A tryptophan sits on the face of a beta sheet in the single-stranded DNA-binding protein from Bacteroidota, offering its broad ring to a partner. This protein is the target for a 64-residue minibinder. Nothing described here has been made or assayed, and all structures and binding effects are predictions.

Target sequence: MANGSVNKVILIGNLGADPEVKHFENGGSLARFPLATSESYTNRNGEQVTQTEWHNVVVRGGLVDVVSKYIKKGEKVYVEGRIRTRSWQDPSSKEMRYTTEIMTDNFQMLGGRPASAPSEAQSGGYGNNTGAASSAPSTGPSFSPQAEDQEDDLPF

Starting binder: SLYDMIERKAREDGMEDIEELKMIRDNLYRFKYKGKWYNAMMFGWDPNPEYDIEFTIFPNDKNQ

Predicted complex (target, then binder):
């Protein structure tokens, strides 16, 4: 393996909007969505401050169908990828402009399924999913989603 | 201008006469509409000649 650089981004956050998909004439496609990550800290006055960073996430290739079908605004996802900065010329001002994007290499849905999925059907089979409150699945239980329906600090 | 593009996209999404439009950073803008804050994120597709820039508008809600 040649000695090279590292360009790695790892994000866990919530979608700000449903993914948008663009199809190209050569048959390829991309999906894109805004992803929020937040950090909280206590300032000098003892007040809790939350800072939110919005990331431009882009997905290519085979993951496009999964992203477009299965994740929606507000859902929590894990993203691995790389930073890419592209340039383009603003057609009205003729100035060069730059945008930095996260090119996704891998992602996973981290939240439970939406309420439309039966909660009991979410149990069983998952190695790190814990047992449901109502039934005792026999093996490495995948139970109803661990996240209960709660209002938390991040609305989506 | 990019501001004009954002205003046009907002209008297409049903938001006319947006207020306090400002750039937060390169590729992220924010504006107010009927008392609520919204983000306008500029998505650049790959610098392939087939790509155009587009804006995605979404609420800046933290307490949905």

That tryptophan is the target's Trp54, and the binder lays its strands across it and the target's Pro34 and Asn56. Each trial edits the template, the best binder so far, which at first is the starting design.

What happens with tryptophan in place of Leu2, which lies in the binder's first helix against the target's Arg97?

Prediction: Computed binding stays about level, and the template is unchanged. The tryptophan rests on the target's Gln89 and Asp90 and hydrogen-bonds to the latter, apparently trading one contact for others of similar worth.

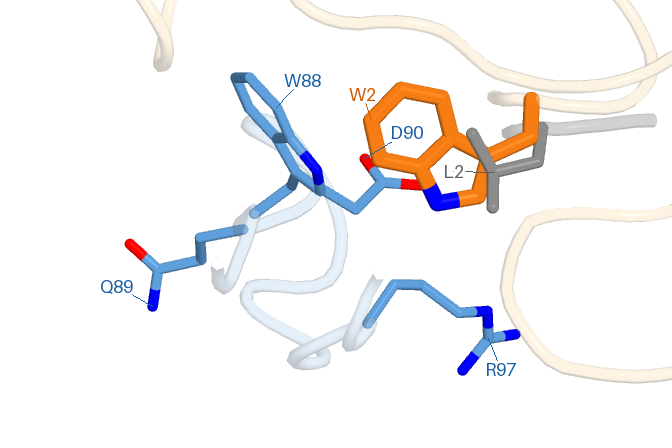
Tryptophan in place of Leu2, with the old side chain gray, the new one orange, and target Trp88, Gln89, Asp90 and Arg97 blue. Dashes in these pictures mark polar contacts in a single prediction; some don't hold up in repeat predictions, and the text doesn't count them.

What about glutamate in place of Asn63, a loop residue with no lasting target contact?

Prediction: The variant is expected to bind about as well and is not kept. Glutamate finds no partner either, so its charge probably has little to act on.

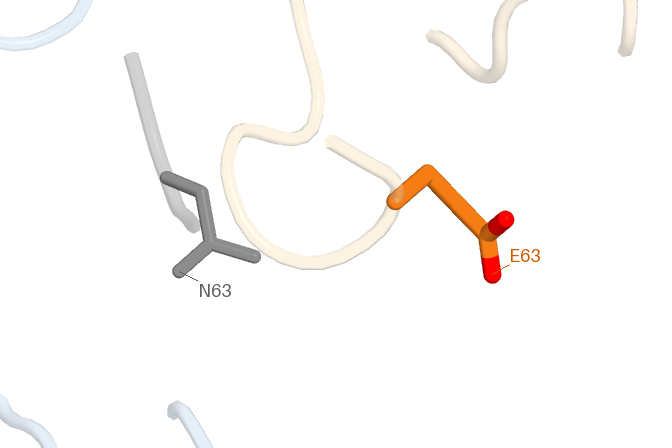
Glutamate in place of Asn63, with the old binder overlaid on the new pose and no target residue nearby.

What follows from asparagine in place of Ser1 and valine in place of Asn39? The terminal serine grazes the target's Ser92, and Asn39, in the third strand, grazes the target's Trp54.

Prediction: Predicted binding hardly moves, so the template stands. Asn1 remains peripheral, while Val39 meets the target's Trp54 and Phe156 in a shifted pose. The added nonpolar contact brings no evident benefit.

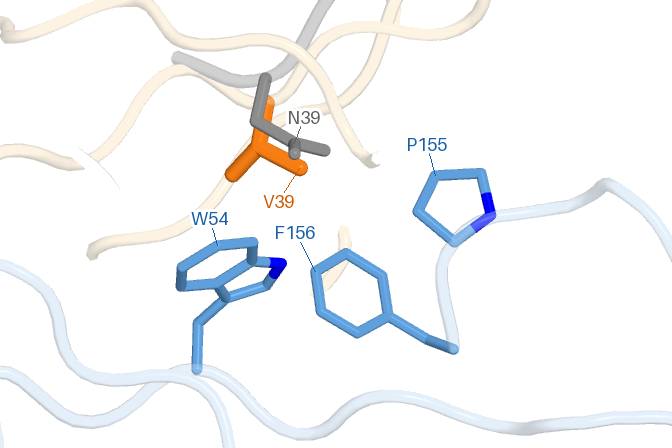
Valine in place of Asn39, beside target Trp54, Pro155 and Phe156.

How does the binder fare with isoleucine in place of both Asp26 and Asn27? In this loop, Asp26 brushes the target's Tyr98, and Asn27 hydrogen-bonds to the target's Thr99.

Prediction: It is expected to be a far weaker binder, and both edits are dropped. No reliable bound arrangement emerges. Two branched, nonpolar side chains may suit this polar loop poorly, though their effects cannot be separated.

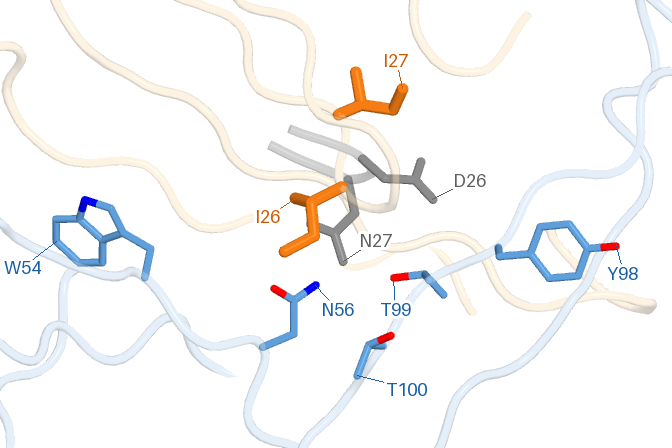
Isoleucines in place of Asp26 and Asn27, overlaid on the earlier pose near target Tyr98, Thr99 and Thr100.

What does aspartate in place of Asn27 do, given that the asparagine touches and hydrogen-bonds to the target's Thr99?

Prediction: Computed binding goes up sharply, and this variant becomes the template. Asp27 stays against Thr99 without the hydrogen bond, while its neighbor Asp26 now engages the target's Arg97 and the backbone of its Tyr98. The added negative charge may help settle the loop beside that arginine, as Asp27's own contacts do not explain the gain.

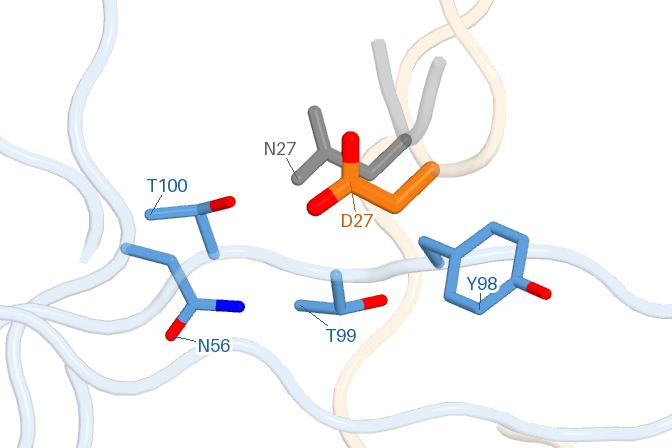
Aspartate in place of Asn27, with target Asn56, Tyr98, Thr99 and Thr100.

What comes of asparagine in place of Asp26 with phenylalanine in place of Leu28? Asp26 has a salt bridge to the target's Arg97 and a hydrogen bond to its Tyr98 backbone. Leu28, in the second strand, just reaches the target's Trp54.

Prediction: This variant is predicted to bind far worse and is set aside. Phe28 leans on Trp54, but Asn26 merely touches Tyr98, with both polar links gone. Asparagine has aspartate's shape without its charge, which suggests the charge matters, although Phe28 may share the blame.

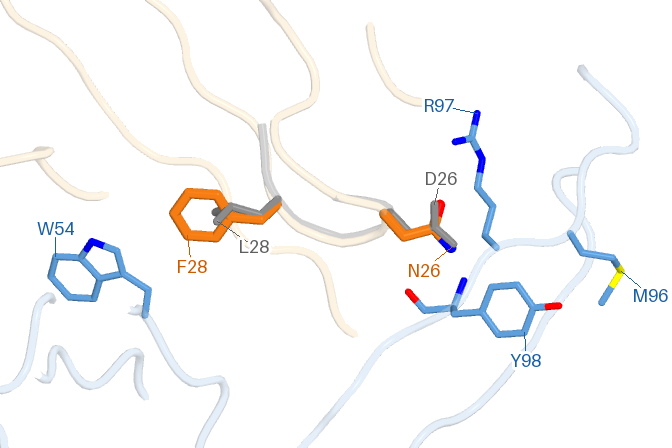
Asparagine in place of Asp26 and phenylalanine in place of Leu28, with target Trp54, Arg97 and Tyr98.

How about tyrosine in place of Asp26, the partner of the target's Arg97, with leucine in place of Phe58? That fourth-strand ring covers the target's Gly16, Pro34 and Trp54.

Prediction: The result is a poorer predicted binder, and the template holds. The pose moves, with Tyr26 lying along the target's Tyr98 to Thr100 and hydrogen-bonding to Thr100. The salt bridge disappears and Leu58 falls short of Gly16, so either edit could be responsible.

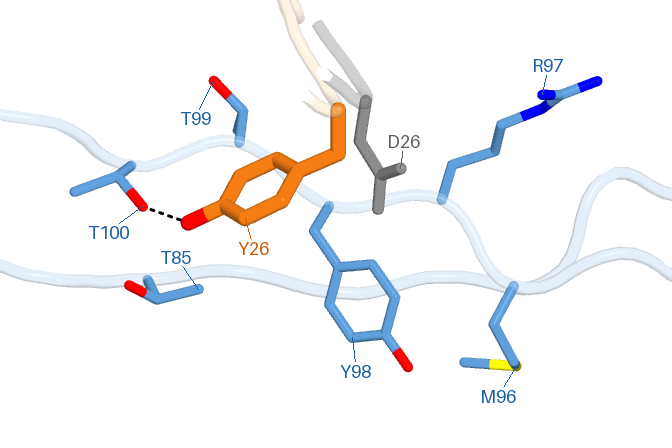
Tyrosine in place of Asp26, near target Arg97, Tyr98, Thr99 and Thr100.

What is the effect of lysine in place of Arg25 and asparagine in place of Asp27? Arg25, in the first strand, hydrogen-bonds to the backbone of the target's Trp54, and Asp27 touches the target's Thr99.

Prediction: Computed binding goes down steeply, and neither edit is kept. The binder has no dependable placement on the target. Undoing the favorable aspartate probably explains much of this, leaving lysine's share unknown.

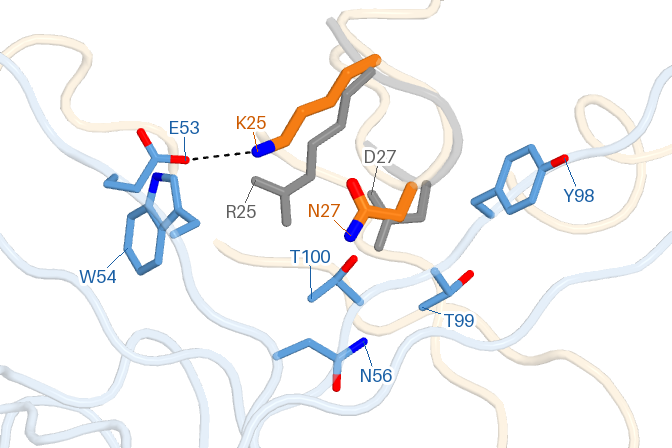
Lysine in place of Arg25 and asparagine in place of Asp27, with target Glu53, Trp54 and Thr99.

What if the only edit is glycine in place of Asp26, which contacts the target's Arg97 and Tyr98?

Prediction: The variant is expected to be a weaker binder, so aspartate stays. Gly26 only skims Tyr98, making neither the salt bridge nor the hydrogen bond. This trial isolates the position and suggests that those links help hold the loop against the target.

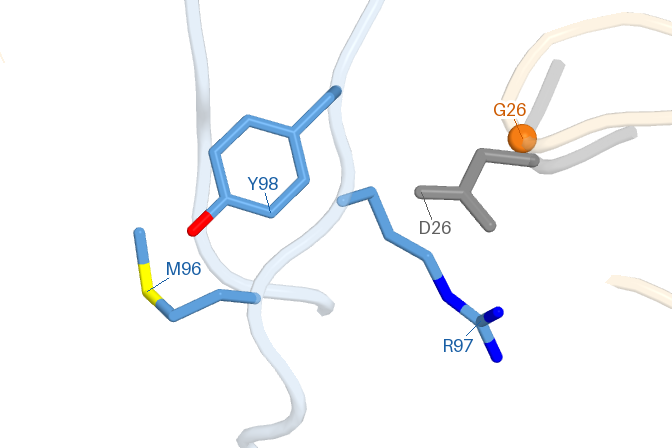
Glycine in place of Asp26, beside target Met96, Arg97 and Tyr98.

How does arginine in place of Lys62 compare, where the loop lysine rests on the target's Thr50?

Prediction: Predicted binding is much the same, and the edit is not adopted. Arginine lightly touches the target's Ser38, Thr50 and Thr52. Neither basic side chain forms a salt bridge, which may be why they are interchangeable.

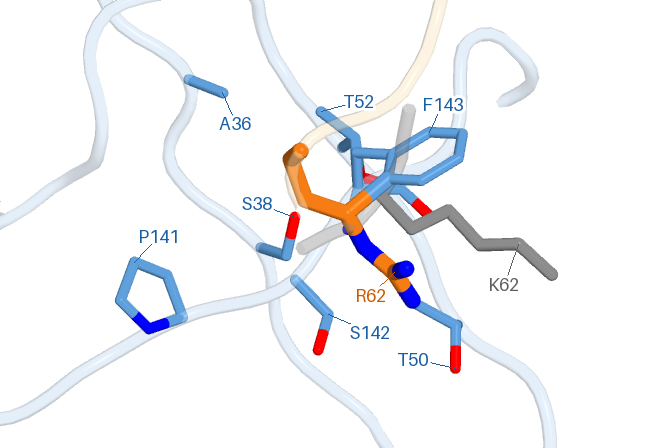
Arginine in place of Lys62, near target Ser38, Thr50 and Thr52.

And glutamate in place of Asp46, a third-strand residue salt-bridged to the target's Arg84 and Arg86?

Prediction: Computed binding holds steady, as does the template. Glu46 pairs with the target's Arg60 and Arg84. This cluster of arginines seems able to accommodate an acid of either length.

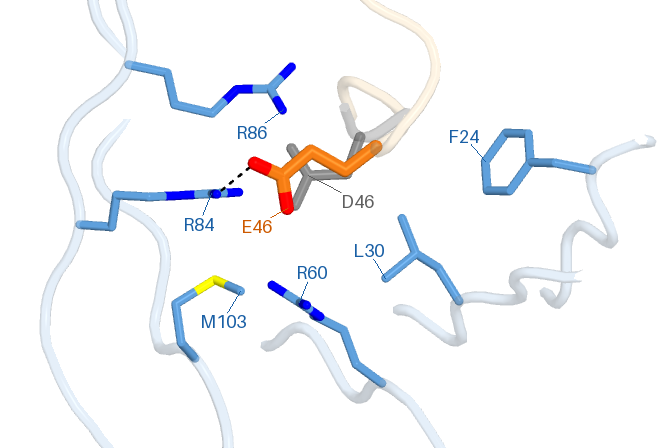
Glutamate in place of Asp46, among target Arg60, Arg84 and Arg86.

What results from glutamate in place of Phe43, whose ring extends from the third strand onto the target's Arg32, Phe33, Pro34 and Asn56?

Prediction: This is a far poorer predicted binder, and it is discarded. Glu43 retains only the contact with Arg32 and forms no salt bridge to it. Despite the nearby positive charge, the patch appears to need a broad nonpolar surface.

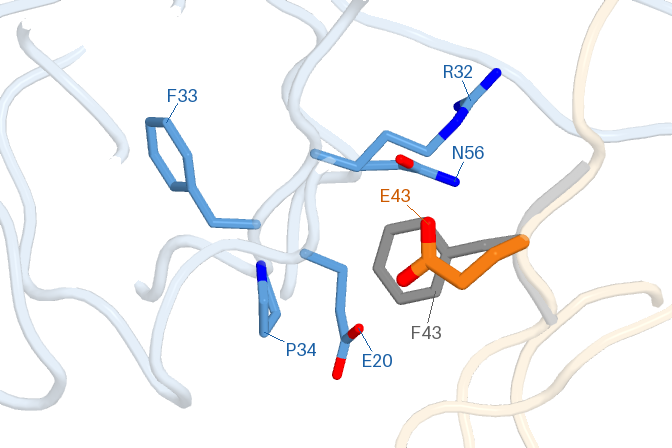
Glutamate in place of Phe43, with target Arg32, Phe33, Pro34 and Asn56.

What happens with lysine in place of Asp26 and valine in place of Asn60? Asp26 pairs with the target's Arg97, while Asn60, in a loop, hydrogen-bonds to the target's Trp54.

Prediction: The design is predicted to bind much worse, leaving the template as it is. Lys26 touches only the target's Tyr98, and Val60 has no stable contact. A positive charge near Arg97 is plausibly unfavorable, and the missing bond to Trp54 may add to the cost.

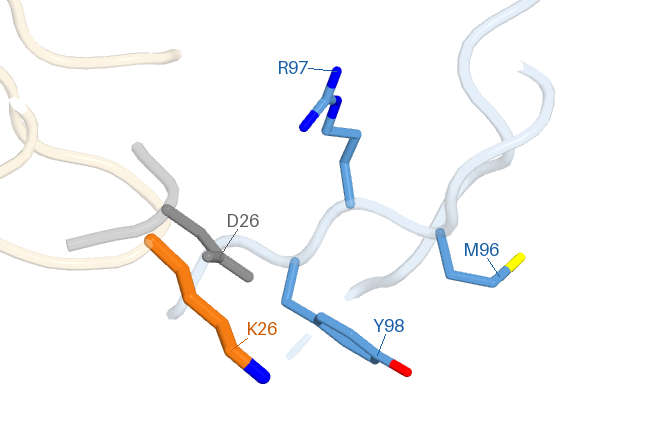
Lysine in place of Asp26, beside target Met96, Arg97 and Tyr98.

What about leucine in place of Gly44 with proline in place of Lys62? The glycine, in the third strand, bonds through its backbone to the target's Arg32, and the lysine touches the target's Thr50.

Prediction: This variant is expected to be a stronger binder, and both edits enter the template. Leu44 keeps the backbone bond, adds another to the target's Arg86, and nestles against that arginine and the target's Trp88. Pro62 meets the target's Ala36 and Trp54. Added nonpolar contact probably helps, but neither edit can be credited alone.

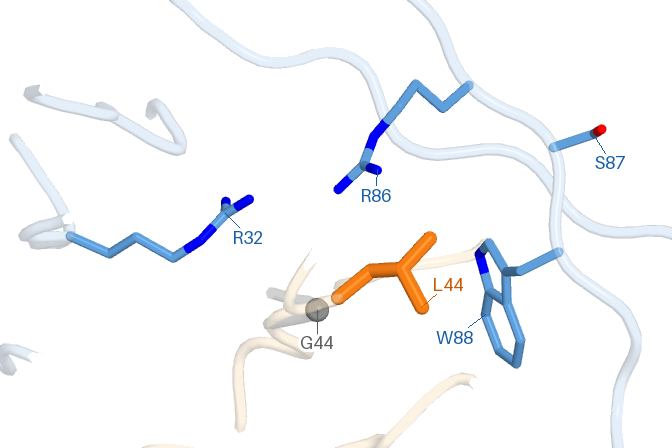
Leucine in place of Gly44, with target Arg32, Arg86, Ser87 and Trp88.

How does leucine in place of both Asp26 and Pro62 fare? The aspartate bonds to the target's Arg97 and Tyr98, and the proline lies on the target's Ala36 and Trp54.

Prediction: Computed binding goes down, and the template is retained. Each leucine touches the same residues as its predecessor, but Leu26 makes no salt bridge or hydrogen bond. That loss is the likelier cause, in keeping with the glycine trial.

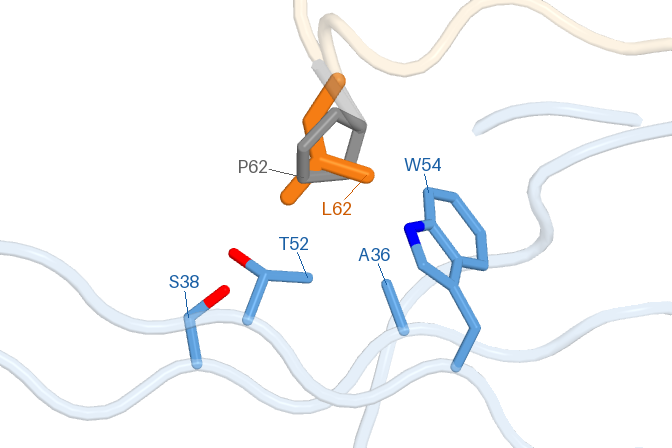
Leucine in place of Pro62, near target Ala36, Ser38, Thr52 and Trp54.

What follows from valine in place of Phe43 and isoleucine in place of Phe58? The first ring now contacts the target's Arg32, Phe33 and Asn56, and the second its Gly16, Pro34 and Trp54.

Prediction: The pair gives a poorer predicted binder and is not carried forward. Ile58 preserves the old contacts, whereas Val43 reaches only Arg32. Reduced coverage at binder position 43 is a reasonable explanation, though isoleucine may contribute.

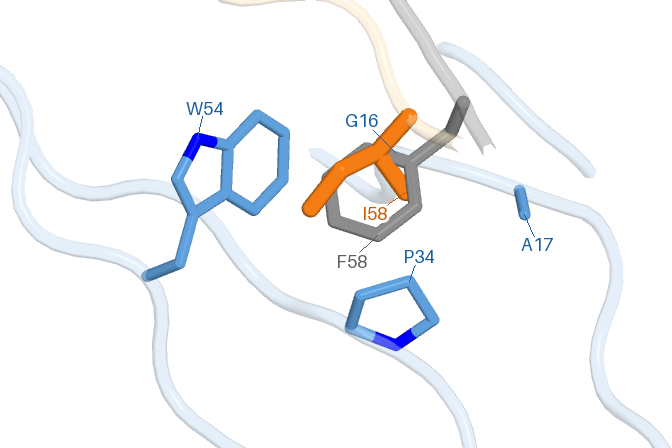
Isoleucine in place of Phe58, with target Gly16, Ala17, Pro34 and Trp54.

What comes of proline in place of Glu50 and tyrosine in place of Phe58? Glu50 sits in a loop without a regular target partner, while Phe58 covers the target's Gly16, Pro34 and Trp54.

Prediction: The design is predicted to bind better and becomes the template. Tyr58 keeps the ring's contacts and extends to the target's Ala17. Pro50 stays off the target, but the binder's nearby Pro47 now touches the target's Arg86. The longer aromatic side chain, a stiffer loop or both could account for the gain.

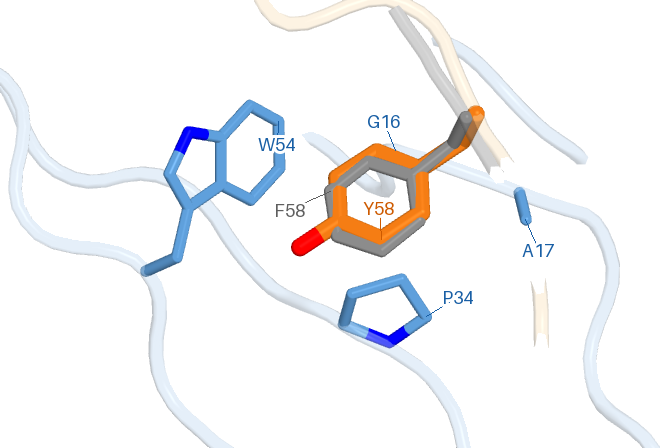
Tyrosine in place of Phe58, with target Gly16, Ala17, Pro34 and Trp54.

What is the effect of isoleucine in place of Leu2 and lysine in place of Glu54? Leu2 now lies against the target's Trp88, Asp90 and Pro91, and the binder's Glu54, in the fourth strand, pairs with the target's Lys22.

Prediction: Expected binding is essentially unchanged, and neither edit is taken up. Ile2 still touches Trp88 and Asp90, while the new lysine has no consistent partner. The salt bridge from Glu54 therefore looks dispensable.

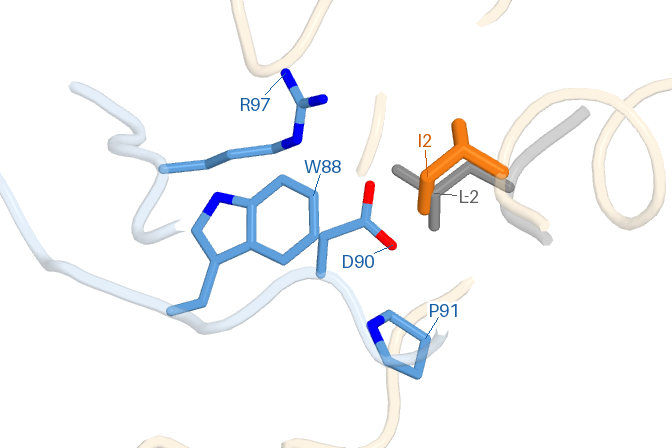
Isoleucine in place of Leu2, near target Trp88, Asp90, Pro91 and Arg97.

How about leucine in place of Met42 with aspartate in place of Asn60? Met42, in the third strand, touches the target's Trp88 and Thr99 and bonds through its backbone to the target's Asn56. Asn60 hydrogen-bonds to the target's Trp54.

Prediction: Computed binding is about equal, so the template remains. Both hydrogen bonds survive and Leu42 still meets Trp88, which may be enough even though the binder's Pro62 loses its contacts.

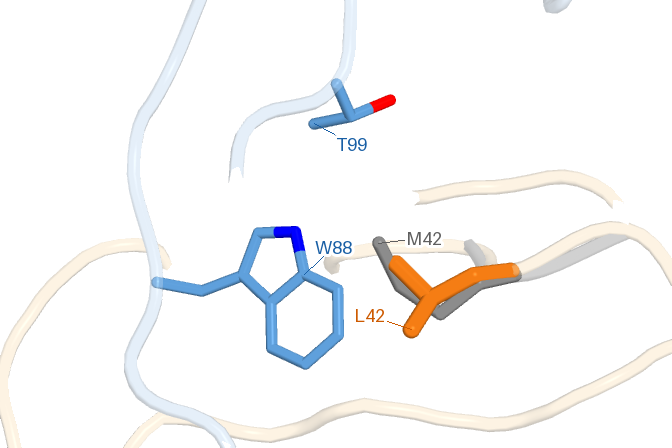
Leucine in place of Met42, beside target Trp88 and Thr99.

The best design overall has aspartate in place of Asn27, leucine in place of Gly44, proline in place of both Glu50 and Lys62, and tyrosine in place of Phe58. It is predicted to bind far better than the start, with a confidently modeled interface.

Its sequence: SLYDMIERKAREDGMEDIEELKMIRDDLYRFKYKGKWYNAMMFLWDPNPPYDIEFTIYPNDPNQ

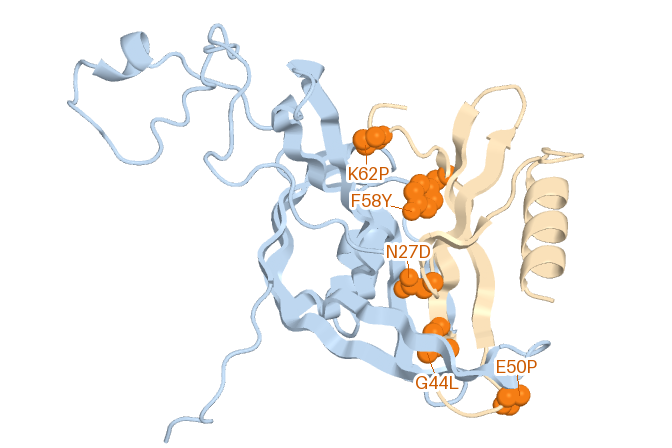
The whole final complex, with the target pale blue, the binder pale orange and side chains that differ from the start as orange spheres.

Against this target, the predictions favor an acidic binder loop, with Asp26 engaging the target's Arg97 and Tyr98 backbone and Asp27 against its Thr99. They also favor broad nonpolar coverage from the binder's strands: phenylalanine at 43 over the target's Arg32, Phe33 and Asn56, an aromatic ring at 58 over its Pro34 and Trp54, and leucine at 44 against its Arg86 and Trp88. Support for the binder's Leu44, Tyr58, Pro50 and Pro62 comes only from paired edits.

Binder positions 1, 2, 39, 42, 46, 54 and 63 tolerate the substitutions tried, without predicted gain. What the predictions argue against is removing either negative charge at binder positions 26 and 27, or exchanging the ring at 43 for an acidic or, probably, a small side chain.